# Shaping a nanobody against a bacterial pseudouridine synthase domain

Let's begin with a phenylalanine. It sat in a loop of our target, a pseudouridine synthase RsuA/RluA-like domain-containing protein from Bacteria candidate phyla, at a site built from loops, strands and a stretch of helix. The binder was a nanobody of 115 residues. Every structure and outcome here was predicted by a model, and none was measured.

The target sequence: MIYSNQNYTLLRKPNGIASTFGGQQSILDYFEDSQQLQTILNNSDFDQYQSYCYLDGYTKQNADTFLHNQTTQFTKEQEYGLLNRLDNDTGGFLYFAKNIESYQFYKEQQHKGTIQKMYLAEVHGNPFFTSKEKILTIETPIMHHRSDDQKMIVVTDEKDKIQGRGEPHHVSTTIELISYNQERNTSLLHVLIHKGIRHQIRIHCKSIGAPIVGDKLYGPKTPISDTLHLRSIGMK

The starting nanobody: EVQLVESGGGLVQAGESLRLSCAASGSISELLEMGWYRQPPGKQREGVAAISDLGVTMYAESVKGRFAISKANAKNTVYLQMNSLRPEDTAVYYCKVGDSRGTYWGQGTQVTVSS

Co-folded model of the target and the binder:
Amino acid sequence: MIYSNQNYTLLRKPNGIASTFGGQQSILDYFEDSQQLQTILNNSDFDQYQSYCYLDGYTKQNADTFLHNQTTQFTKEQEYGLLNRLDNDTGGFLYFAKNIESYQFYKEQQHKGTIQKMYLAEVHGNPFFTSKEKILTIETPIMHHRSDDQKMIVVTDEKDKIQGRGEPHHVSTTIELISYNQERNTSLLHVLIHKGIRHQIRIHCKSIGAPIVGDKLYGPKTPISDTLHLRSIGMK
Amino acid sequence: EVQLVESGGGLVQAGESLRLSCAASGSISELLEMGWYRQPPGKQREGVAAISDLGVTMYAESVKGRFAISKANAKNTVYLQMNSLRPEDTAVYYCKVGDSRGTYWGQGTQVTVSS
């Protein structure tokens, strides 16, 4: 549940919990007790996807060692060295820098756009049924919804900008088919992004007719799962 | 129960055009995608074109630039405009509609392109 290398530690965040401080209970609020933290991390439903995770060079670490390092190296205001955020409903890896040097290096690489962020997603349908290729890059611009603070929109036409606010974000999401399940009519995807914006993977998948299973915001109103089938599986 | 009504097939000469339509009716909760498959004589069924509920289109390489998919949301209808038809486009064309529960298929409409 906790994995370390020389520079970083990974926590496997369960679905339904915030990544950092704010209006609701977050992973960081459990940093006061190593046993509480370990208990929360053990409640992840991600074990069936473990083989897809990018863990080369990482070994297991205990919560006591992790918390001692992070509270020694970082303040609460520095989020104890937290490097990335996941949506509340998104499970998977939160990255923590083990020291200030690794923190600064990551932030520099993130600013340069060289960080690769990998996800596993289960989507409705088969987005590749018209193509022999099993990889697709989605670059449709994304805006915040004009009046609904929770929603994002895609811009396929200039007139779509009326439904949004601010400037369009130009980002790319690359999806690759791992497998298609005929009985469920769902596909398992490897997903690659660089600098992510809010709901990027979710709205891009929706935009091509393949919303993520369990997506209560962009998917069907009667979902086939209570949990969002999107997981962070690594960065490099 | 979802019902799909296909129309617009027929016999045409190479270089001519046809427009297929497919209207979906019945217990349609939320359509996620609509599209077309085809089955050429003696070959397996293959995907031709798809359109999402947000209007994003995708095409098989063999039909890009010649075929255009569109939809009329108010009627739950998808269209396939087939221009510059070739004998190789001869097939039974099947409408496909998908929602969160599964995929629904039409009975198919024959398109025959003579040389």
């Amino acid at each position: 549940m906790i994995y370390s290398n020389q520079n970083y530690t990974l926590l496997r965040k369960p679905n339904g919990i915030a990544s950092t401080f704010g209006g609701q209970q977050s992973i960081l609020d459990y940093f006061e007790d190593s046993q509480q933290l370990q208990t929360i991390l053990n409640n992840s439903d991600f074990d069936q996807y473990q083989s897809y995770c990018y863990l080369d060079g990482y070994t297991k670490q205990n919560a006591d060692t992790f918390l001692h390092n992070q509270t020694t190296q970082f303040t609460k205001e520095q989020e104890y060295g937290l490097l990335n955020r996941l949506d509340n409903d998104t499970g998977g890896f939160l990255y923590f820098a083990k020291n200030i040097e690794s923190y600064q290096f990551y932030k520099e690489q993130q600013h340069k756009g060289t960080i690769q962020k990998m996800y596993l997603a289960e989507v409705h349908g088969n987005p590749f049924f018209t193509s022999k290729e099993k990889i697709l890059t989605i670059e449709t611009p994304i805006m915040h919804h004009r009046s609904d603070d929770q929603k994002m929109i895609v811009v396929t036409d200039e007139k779509d900008k009326i439904q949004g606010r601010g400037e369009p974000h130009h980002v790319s999401t690359t999806i690759e088919l791992i497998s298609y399940n005929q009985e469920r009519n769902t596909s398992l995807l490897h997903v690659l992004i660089h600098k992510g914006i809010r709901h990027q993977i979710r709205i891009h998948c929706k935009s091509i007719g393949a919303p993520i299973v369990g997506d209560k915001l962009y998917g069907p109103k009667t979902p086939i799962s209570d949990t969002l089938h999107l997981r962070s599986i690594g960065m490099k | 129960e979802v019902q799909l009504v296909e129309s617009g097939g027929g016999l045409v000469q190479a270089g001519e055009s046809l427009r297929l339509s497919c209207a979906a009716s019945g217990s349609i909760s939320e359509l996620l995608e609509m599209g077309w498959y085809r089955q050429p004589p003696g070959k397996q069924r293959e995907g031709v074109a798809a359109i999402s509920d947000l209007g994003v289109t995708m095409y098989a390489e063999s039909v890009k630039g010649r075929f255009a998919i569109s939809k009329a949301n108010a009627k739950n209808t998808v269209y396939l405009q087939m221009n510059s038809l070739r004998p190789e486009d001869t097939a039974v064309y099947y409408c496909k509609v998908g929602d969160s529960r599964g995929t629904y298929w039409g009975q198919g409409t024959q398109v025959t392109v003579s040389s």

Residues were numbered sequentially along each chain, without an antibody scheme. That made our phenylalanine the target's Phe129, met at first by the binder's Tyr37 and Ala50. Among the binder's loops, CDR2 lay along the target's helical Lys206, Ser207 and Ile208, while CDR1 and CDR3 both reached the target's Pro220. A script chose the substitutions, applying each to the running best.

## Trial 1: Ala50Tyr

In CDR2, the binder's Ala50 rested against the target's Phe129. Introducing Ala50Tyr lowered the predicted affinity, so the starting design stayed. The variant could not be placed reliably on the target. I suspect that alanine left room for the target's ring and tyrosine crowded it.

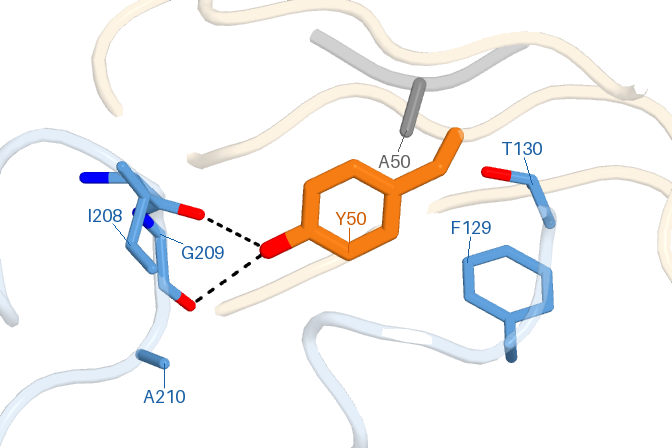
Ala50Tyr, with the old side chain in gray, the new one in orange, and the target's Phe129, Thr130, Ile208, Gly209 and Ala210 in blue. Each close-up shows one of several predicted models, with close polar atoms joined by dashes; a bond that most other predictions lack is treated as absent in the text.

## Trial 2: Leu32Gln

Over in CDR1, Leu32 touched the target's His124 and Pro211. With Leu32Gln, the binder's modelled hold loosened sharply, and no dependable binding geometry emerged. A polar amide was probably a poor substitute for leucine's hydrocarbon against those rings.

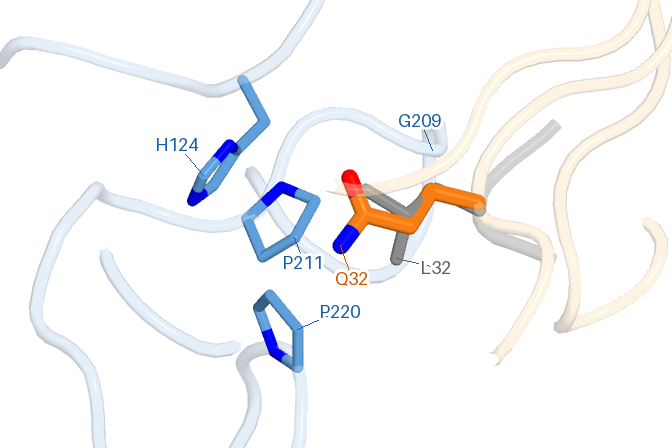
Leu32Gln near the target's His124, Gly209, Pro211 and Pro220.

## Trial 3: Val56Ala

Val56 of CDR2 leaned on the target's Ser207. Versus the running best, the Val56Ala variant was predicted to be much the weaker binder. Its position on the target was uncertain, but trimming valine's branches plausibly removed useful packing against the helix.

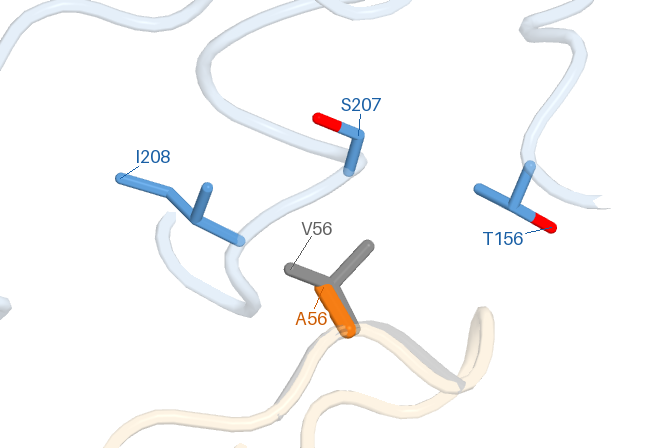
Val56Ala beside the target's Thr156, Ser207 and Ile208.

## Trial 4: Gly98Phe

Gly98, in CDR3, had no lasting contact with the target. With Gly98Phe in place, the target was predicted to be engaged better than by the running best, and the substitution was carried forward.

The new ring lay against the target's His124 and Gly125. Meanwhile the binder's Leu32 let go of that histidine, and its Leu54 reached the target's Val154. My reading is that phenylalanine covered a surface that glycine, lacking a side chain, had left open.

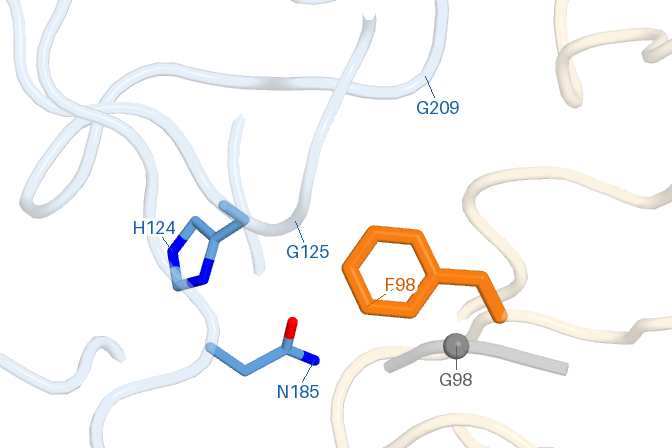
Gly98Phe with the target's His124, Gly125, Asn185 and Gly209.

## Trial 5: Ser29Phe

Ser29 of CDR1 had no regular partner on the target. I'd call Ser29Phe a predicted winner for binding, and it joined Phe98 in the running best.

Yet the new ring found no regular partner either. Elsewhere, the binder's Met58 took over from its framework Tyr37 in touching the target's Phe129. The contacts offered no clear explanation for the gain.

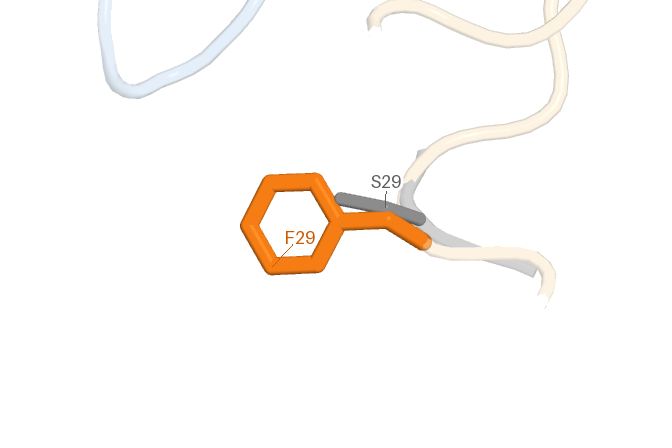
Ser29Phe, with no target residue near enough to be drawn.

## Trial 6: Leu54Gln

Leu54 of CDR2 now nestled among the target's Val154, Lys206 and Ser207. Introducing Leu54Gln lowered the computed affinity greatly, leaving no trustworthy arrangement of the complex. Valine and the carbon stem of lysine offered a greasy surface, which likely suited leucine better than an amide.

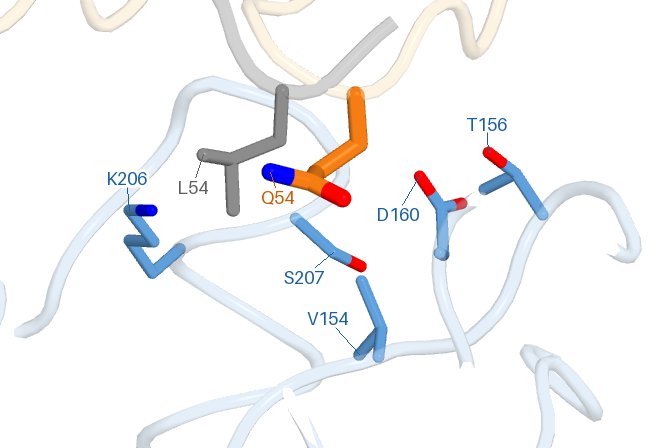
Leu54Gln among the target's Val154, Thr156, Asp160, Lys206 and Ser207.

## Trial 7: Glu30Tyr

In CDR1, Glu30 lay along the target's Pro220 and Lys221 and hydrogen-bonded to that lysine's backbone. With Glu30Tyr, the predicted hold on the target became far looser. The model could not settle the variant in place. Perhaps a bulky ring could not reproduce glutamate's bond to this loop.

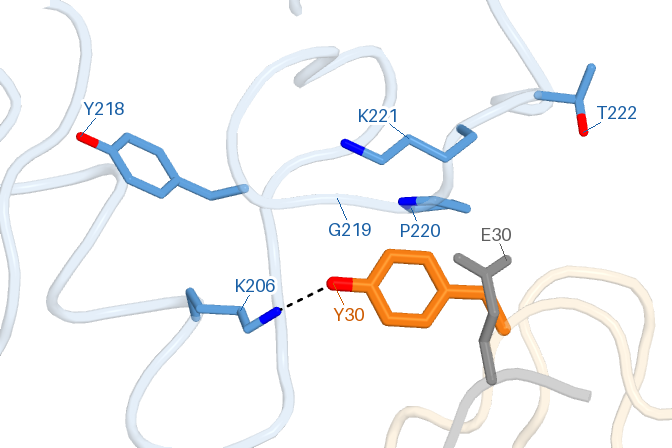
Glu30Tyr by the target's Tyr218, Gly219, Pro220, Lys221 and Thr222.

## Trial 8: Met58Phe

Met58 of CDR2 touched the target's Phe129 and Ile208. Compared with the running best, the Met58Phe variant was expected to bind far more weakly, and its placement was unresolved. Aromatic rings often pair well, but this spot may have needed a chain that could bend.

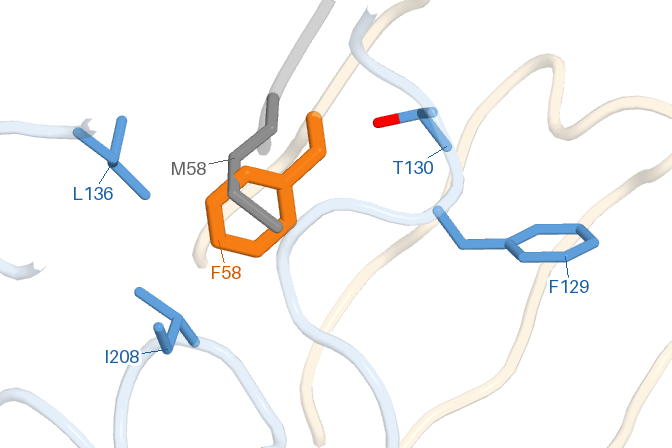
Met58Phe near the target's Phe129, Thr130, Leu136 and Ile208.

## Trial 9: Leu54Arg

Back at the helix, the binder's Leu54 still met the target's Val154, Lys206 and Ser207. With Leu54Arg in place, modelled engagement was far worse than for the running best. No credible docking emerged. Arginine presumably spoiled the nonpolar fit while bringing positive charge close to the target's lysine.

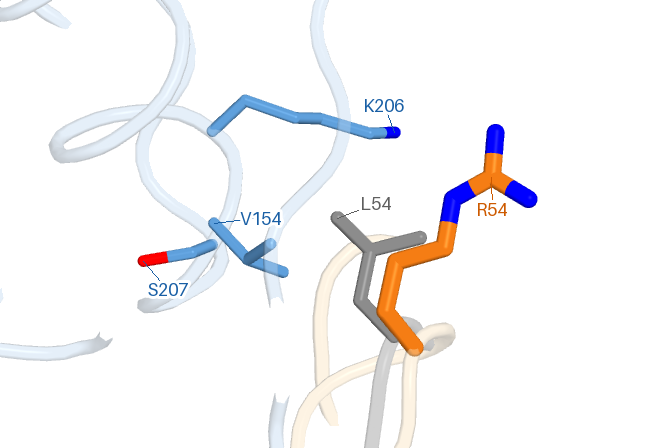
Leu54Arg, overlaid on the earlier design's pose, with the target's Val154, Lys206 and Ser207.

## Trial 10: Leu54Phe

Next, the same leucine, against the target's Val154, Lys206 and Ser207, became phenylalanine. I'd call Leu54Phe a heavy loser for predicted binding. The complex was again poorly defined, although this replacement was hydrophobic. Taken with glutamine and arginine, that suggested leucine's size and branched shape mattered along with its greasiness.

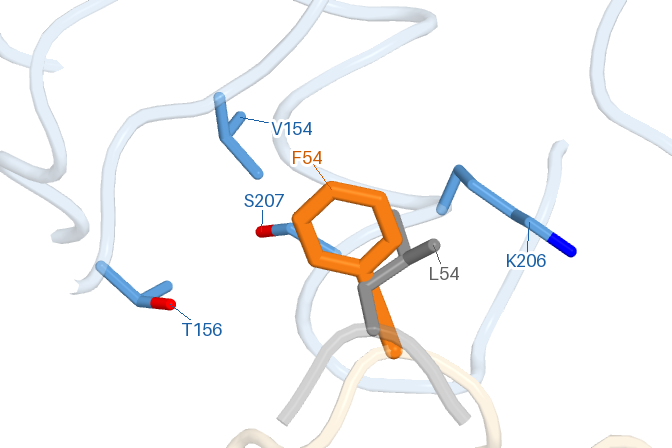
Leu54Phe beside the target's Val154, Thr156, Lys206 and Ser207.

## Trial 11: Ser100Ile

Ser100 of CDR3 sat against the target's Pro220. Introducing Ser100Ile cut the expected affinity steeply, with no reliable structure from which to read new contacts. Isoleucine may have been too bulky here, or its branching may have distorted the binder's loop.

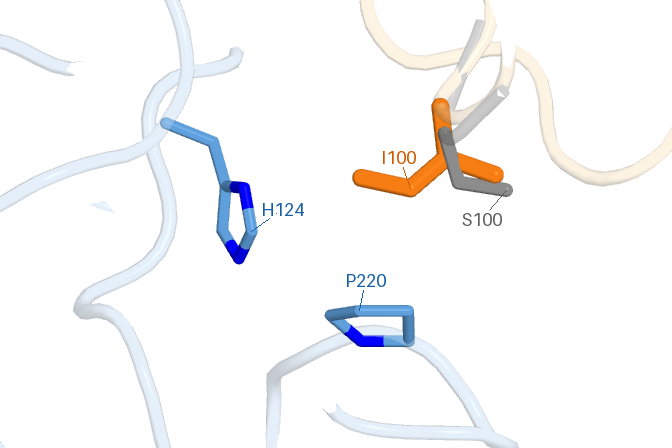
Ser100Ile with the target's His124 and Pro220.

## Trial 12: Phe98Met

The binder's Phe98 covered the target's His124 and Gly125. With Phe98Met, the computed hold loosened greatly, so phenylalanine stayed.

Methionine still reached the glycine but missed the histidine. The binder's Leu54 and Met58 also parted from the target's Val154 and Phe129, respectively. I infer that a broad, flat ring seated the binder in a way that neither glycine nor a flexible chain could.

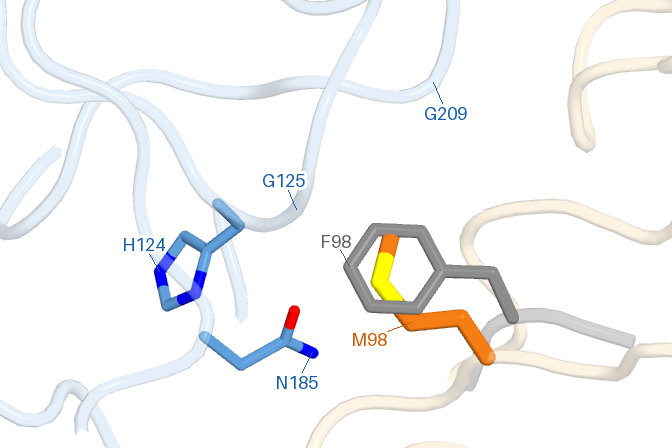
Phe98Met near the target's His124, Gly125, Asn185 and Gly209.

## Trial 13: Tyr59Val

Tyr59 of CDR2 only grazed the target's Phe129. Versus the running best, the Tyr59Val variant was predicted to be the weaker binder.

Valine brushed the target's Thr130 instead. The binder's Glu33 and Tyr37 came into contact with the target's Phe129, while the binder's Met58 lost it. Tyrosine may therefore have helped by positioning its neighbours.

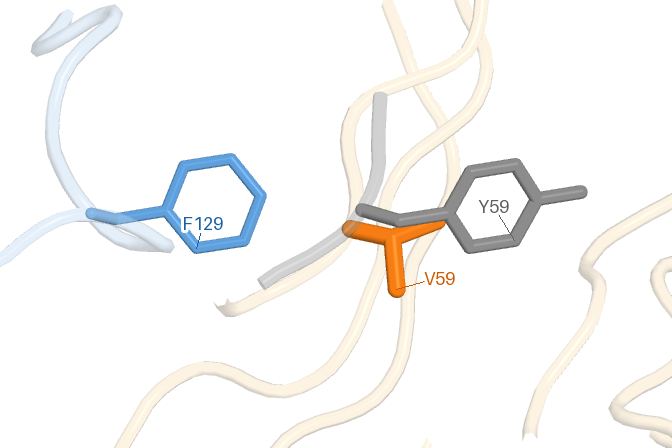
Tyr59Val beside the target's Phe129.

## Trial 14: Val56Gly

This trial returned to the binder's Val56, resting on the target's Ser207. With Val56Gly in place, the target was engaged far worse in the prediction than by the running best, and the binding mode was unclear. As with alanine, lost packing seemed a likely cause, and glycine may also have made CDR2 floppier.

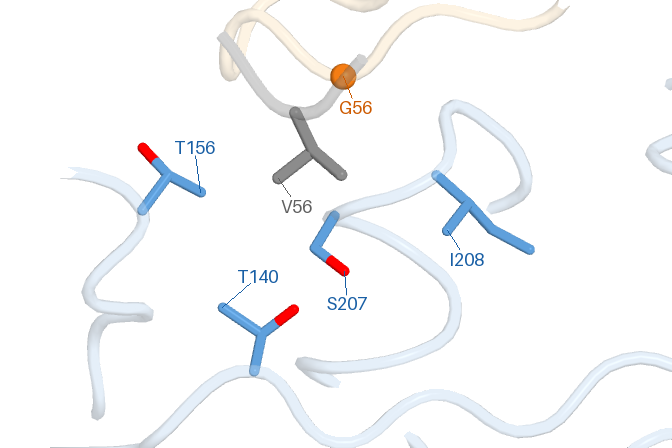
Val56Gly with the target's Thr140, Thr156, Ser207 and Ile208.

## Trial 15: Met58Tyr

The binder's Met58, still against the target's Phe129 and Ile208, was exchanged for tyrosine. On the prediction, I'd call Met58Tyr a loser for binding by a wide margin. The variant found no convincing seat on the target. Tyrosine echoed phenylalanine, suggesting that a rigid ring fitted badly with or without a hydroxyl.

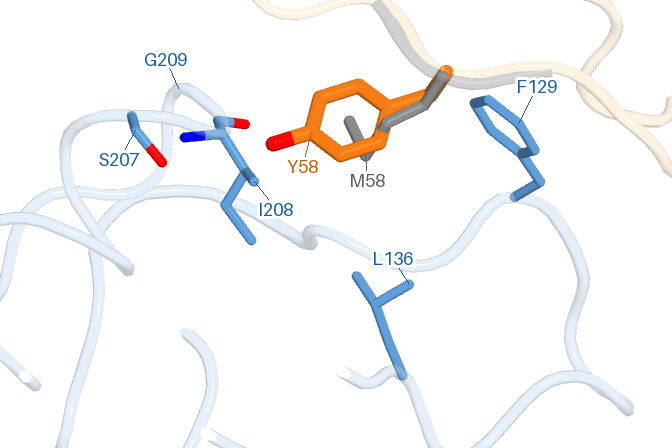
Met58Tyr, superimposed on the earlier design's pose, with the target's Phe129, Leu136, Ser207, Ile208 and Gly209.

## Trial 16: Met58Arg

Arginine then replaced that same methionine beside the target's Phe129 and Ile208. Introducing Met58Arg raised the predicted affinity, and the substitution was kept alongside Phe29 and Phe98.

Arginine preserved methionine's contacts and added a hydrogen bond to the backbone of the target's Pro127. The binder's Glu33 also met the target's Gly209. The flexible stem probably packed as methionine had, while the polar tip reached a backbone carbonyl.

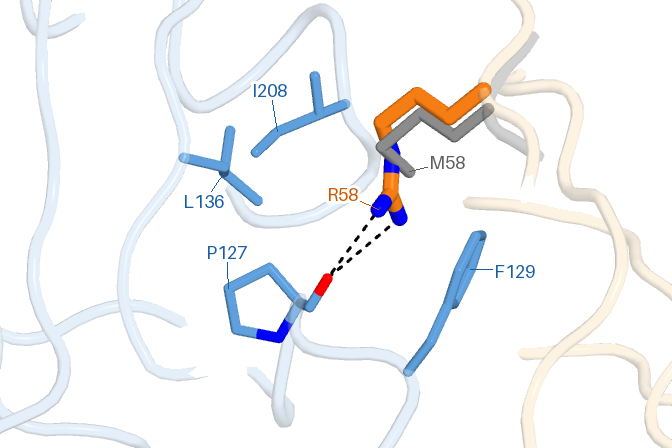
Met58Arg near the target's Pro127, Phe129, Leu136 and Ile208.

## Trial 17: Asp53Lys

Asp53 of CDR2 formed a salt bridge with the target's Lys206. With Asp53Lys, the modelled hold slackened drastically, and the binder could no longer be positioned with any certainty. Reversing the charge most likely turned an attraction into a repulsion.

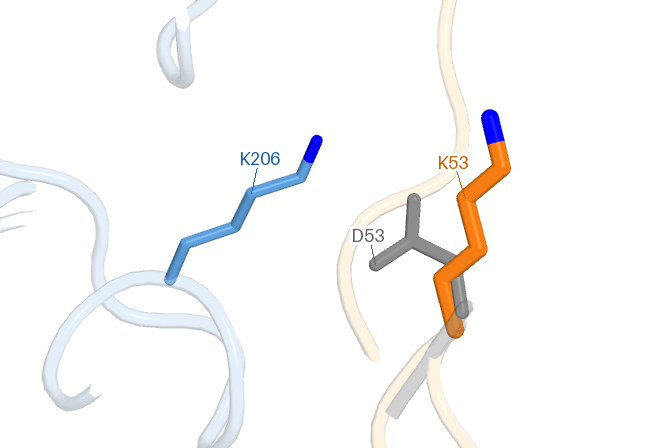
Asp53Lys beside the target's Lys206.

## What this target wanted from a binder

The best design overall came from trial 16 and carried Ser29Phe, Met58Arg and Gly98Phe. It was predicted to bind far better than the starting nanobody, with a confidently modelled interface.

Its sequence: EVQLVESGGGLVQAGESLRLSCAASGSIFELLEMGWYRQPPGKQREGVAAISDLGVTRYAESVKGRFAISKANAKNTVYLQMNSLRPEDTAVYYCKVFDSRGTYWGQGTQVTVSS

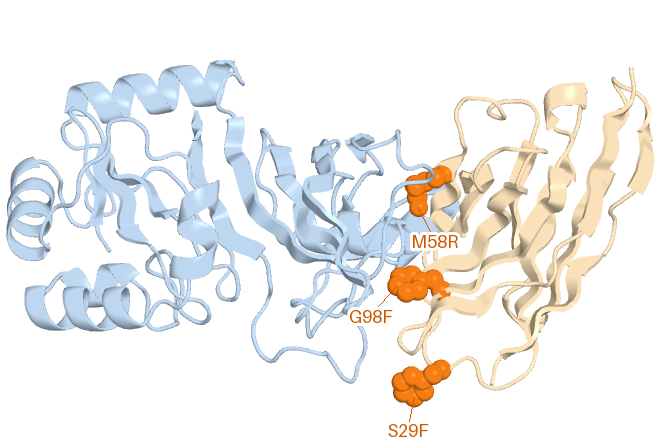
The whole final complex, with the target in pale blue, the binder in pale orange, and the side chains from Ser29Phe, Met58Arg and Gly98Phe as orange spheres.

So what did the predictions favor? Along the target's helix, they favored a closely fitted CDR2, with acidic Asp53 opposite the target's Lys206 and branched, aliphatic Leu54 and Val56 beside the target's Ser207. The binder's Ser52 hydrogen-bonded to that serine's backbone, though it was never varied. Around the target's Phe129, they preferred a small residue at binder position 50, a long, flexible hydrogen-bond donor at 58, and tyrosine over valine at 59.

Elsewhere, they favored an aromatic ring at binder position 98 over the target's His124 and Gly125, and a nonpolar Leu32 against the target's Pro211. The binder's Glu30 and small Ser100 suited the loop around the target's Pro220, while the binder's Phe29 helped for reasons that stayed unclear.

The things to avoid in the binder, on these predictions, were aromatic rings at 30, 50, 54 and 58, polar replacements for the leucines at 32 and 54, a smaller residue at 56, methionine at 98, branched bulk at 100, and positive charge at 53.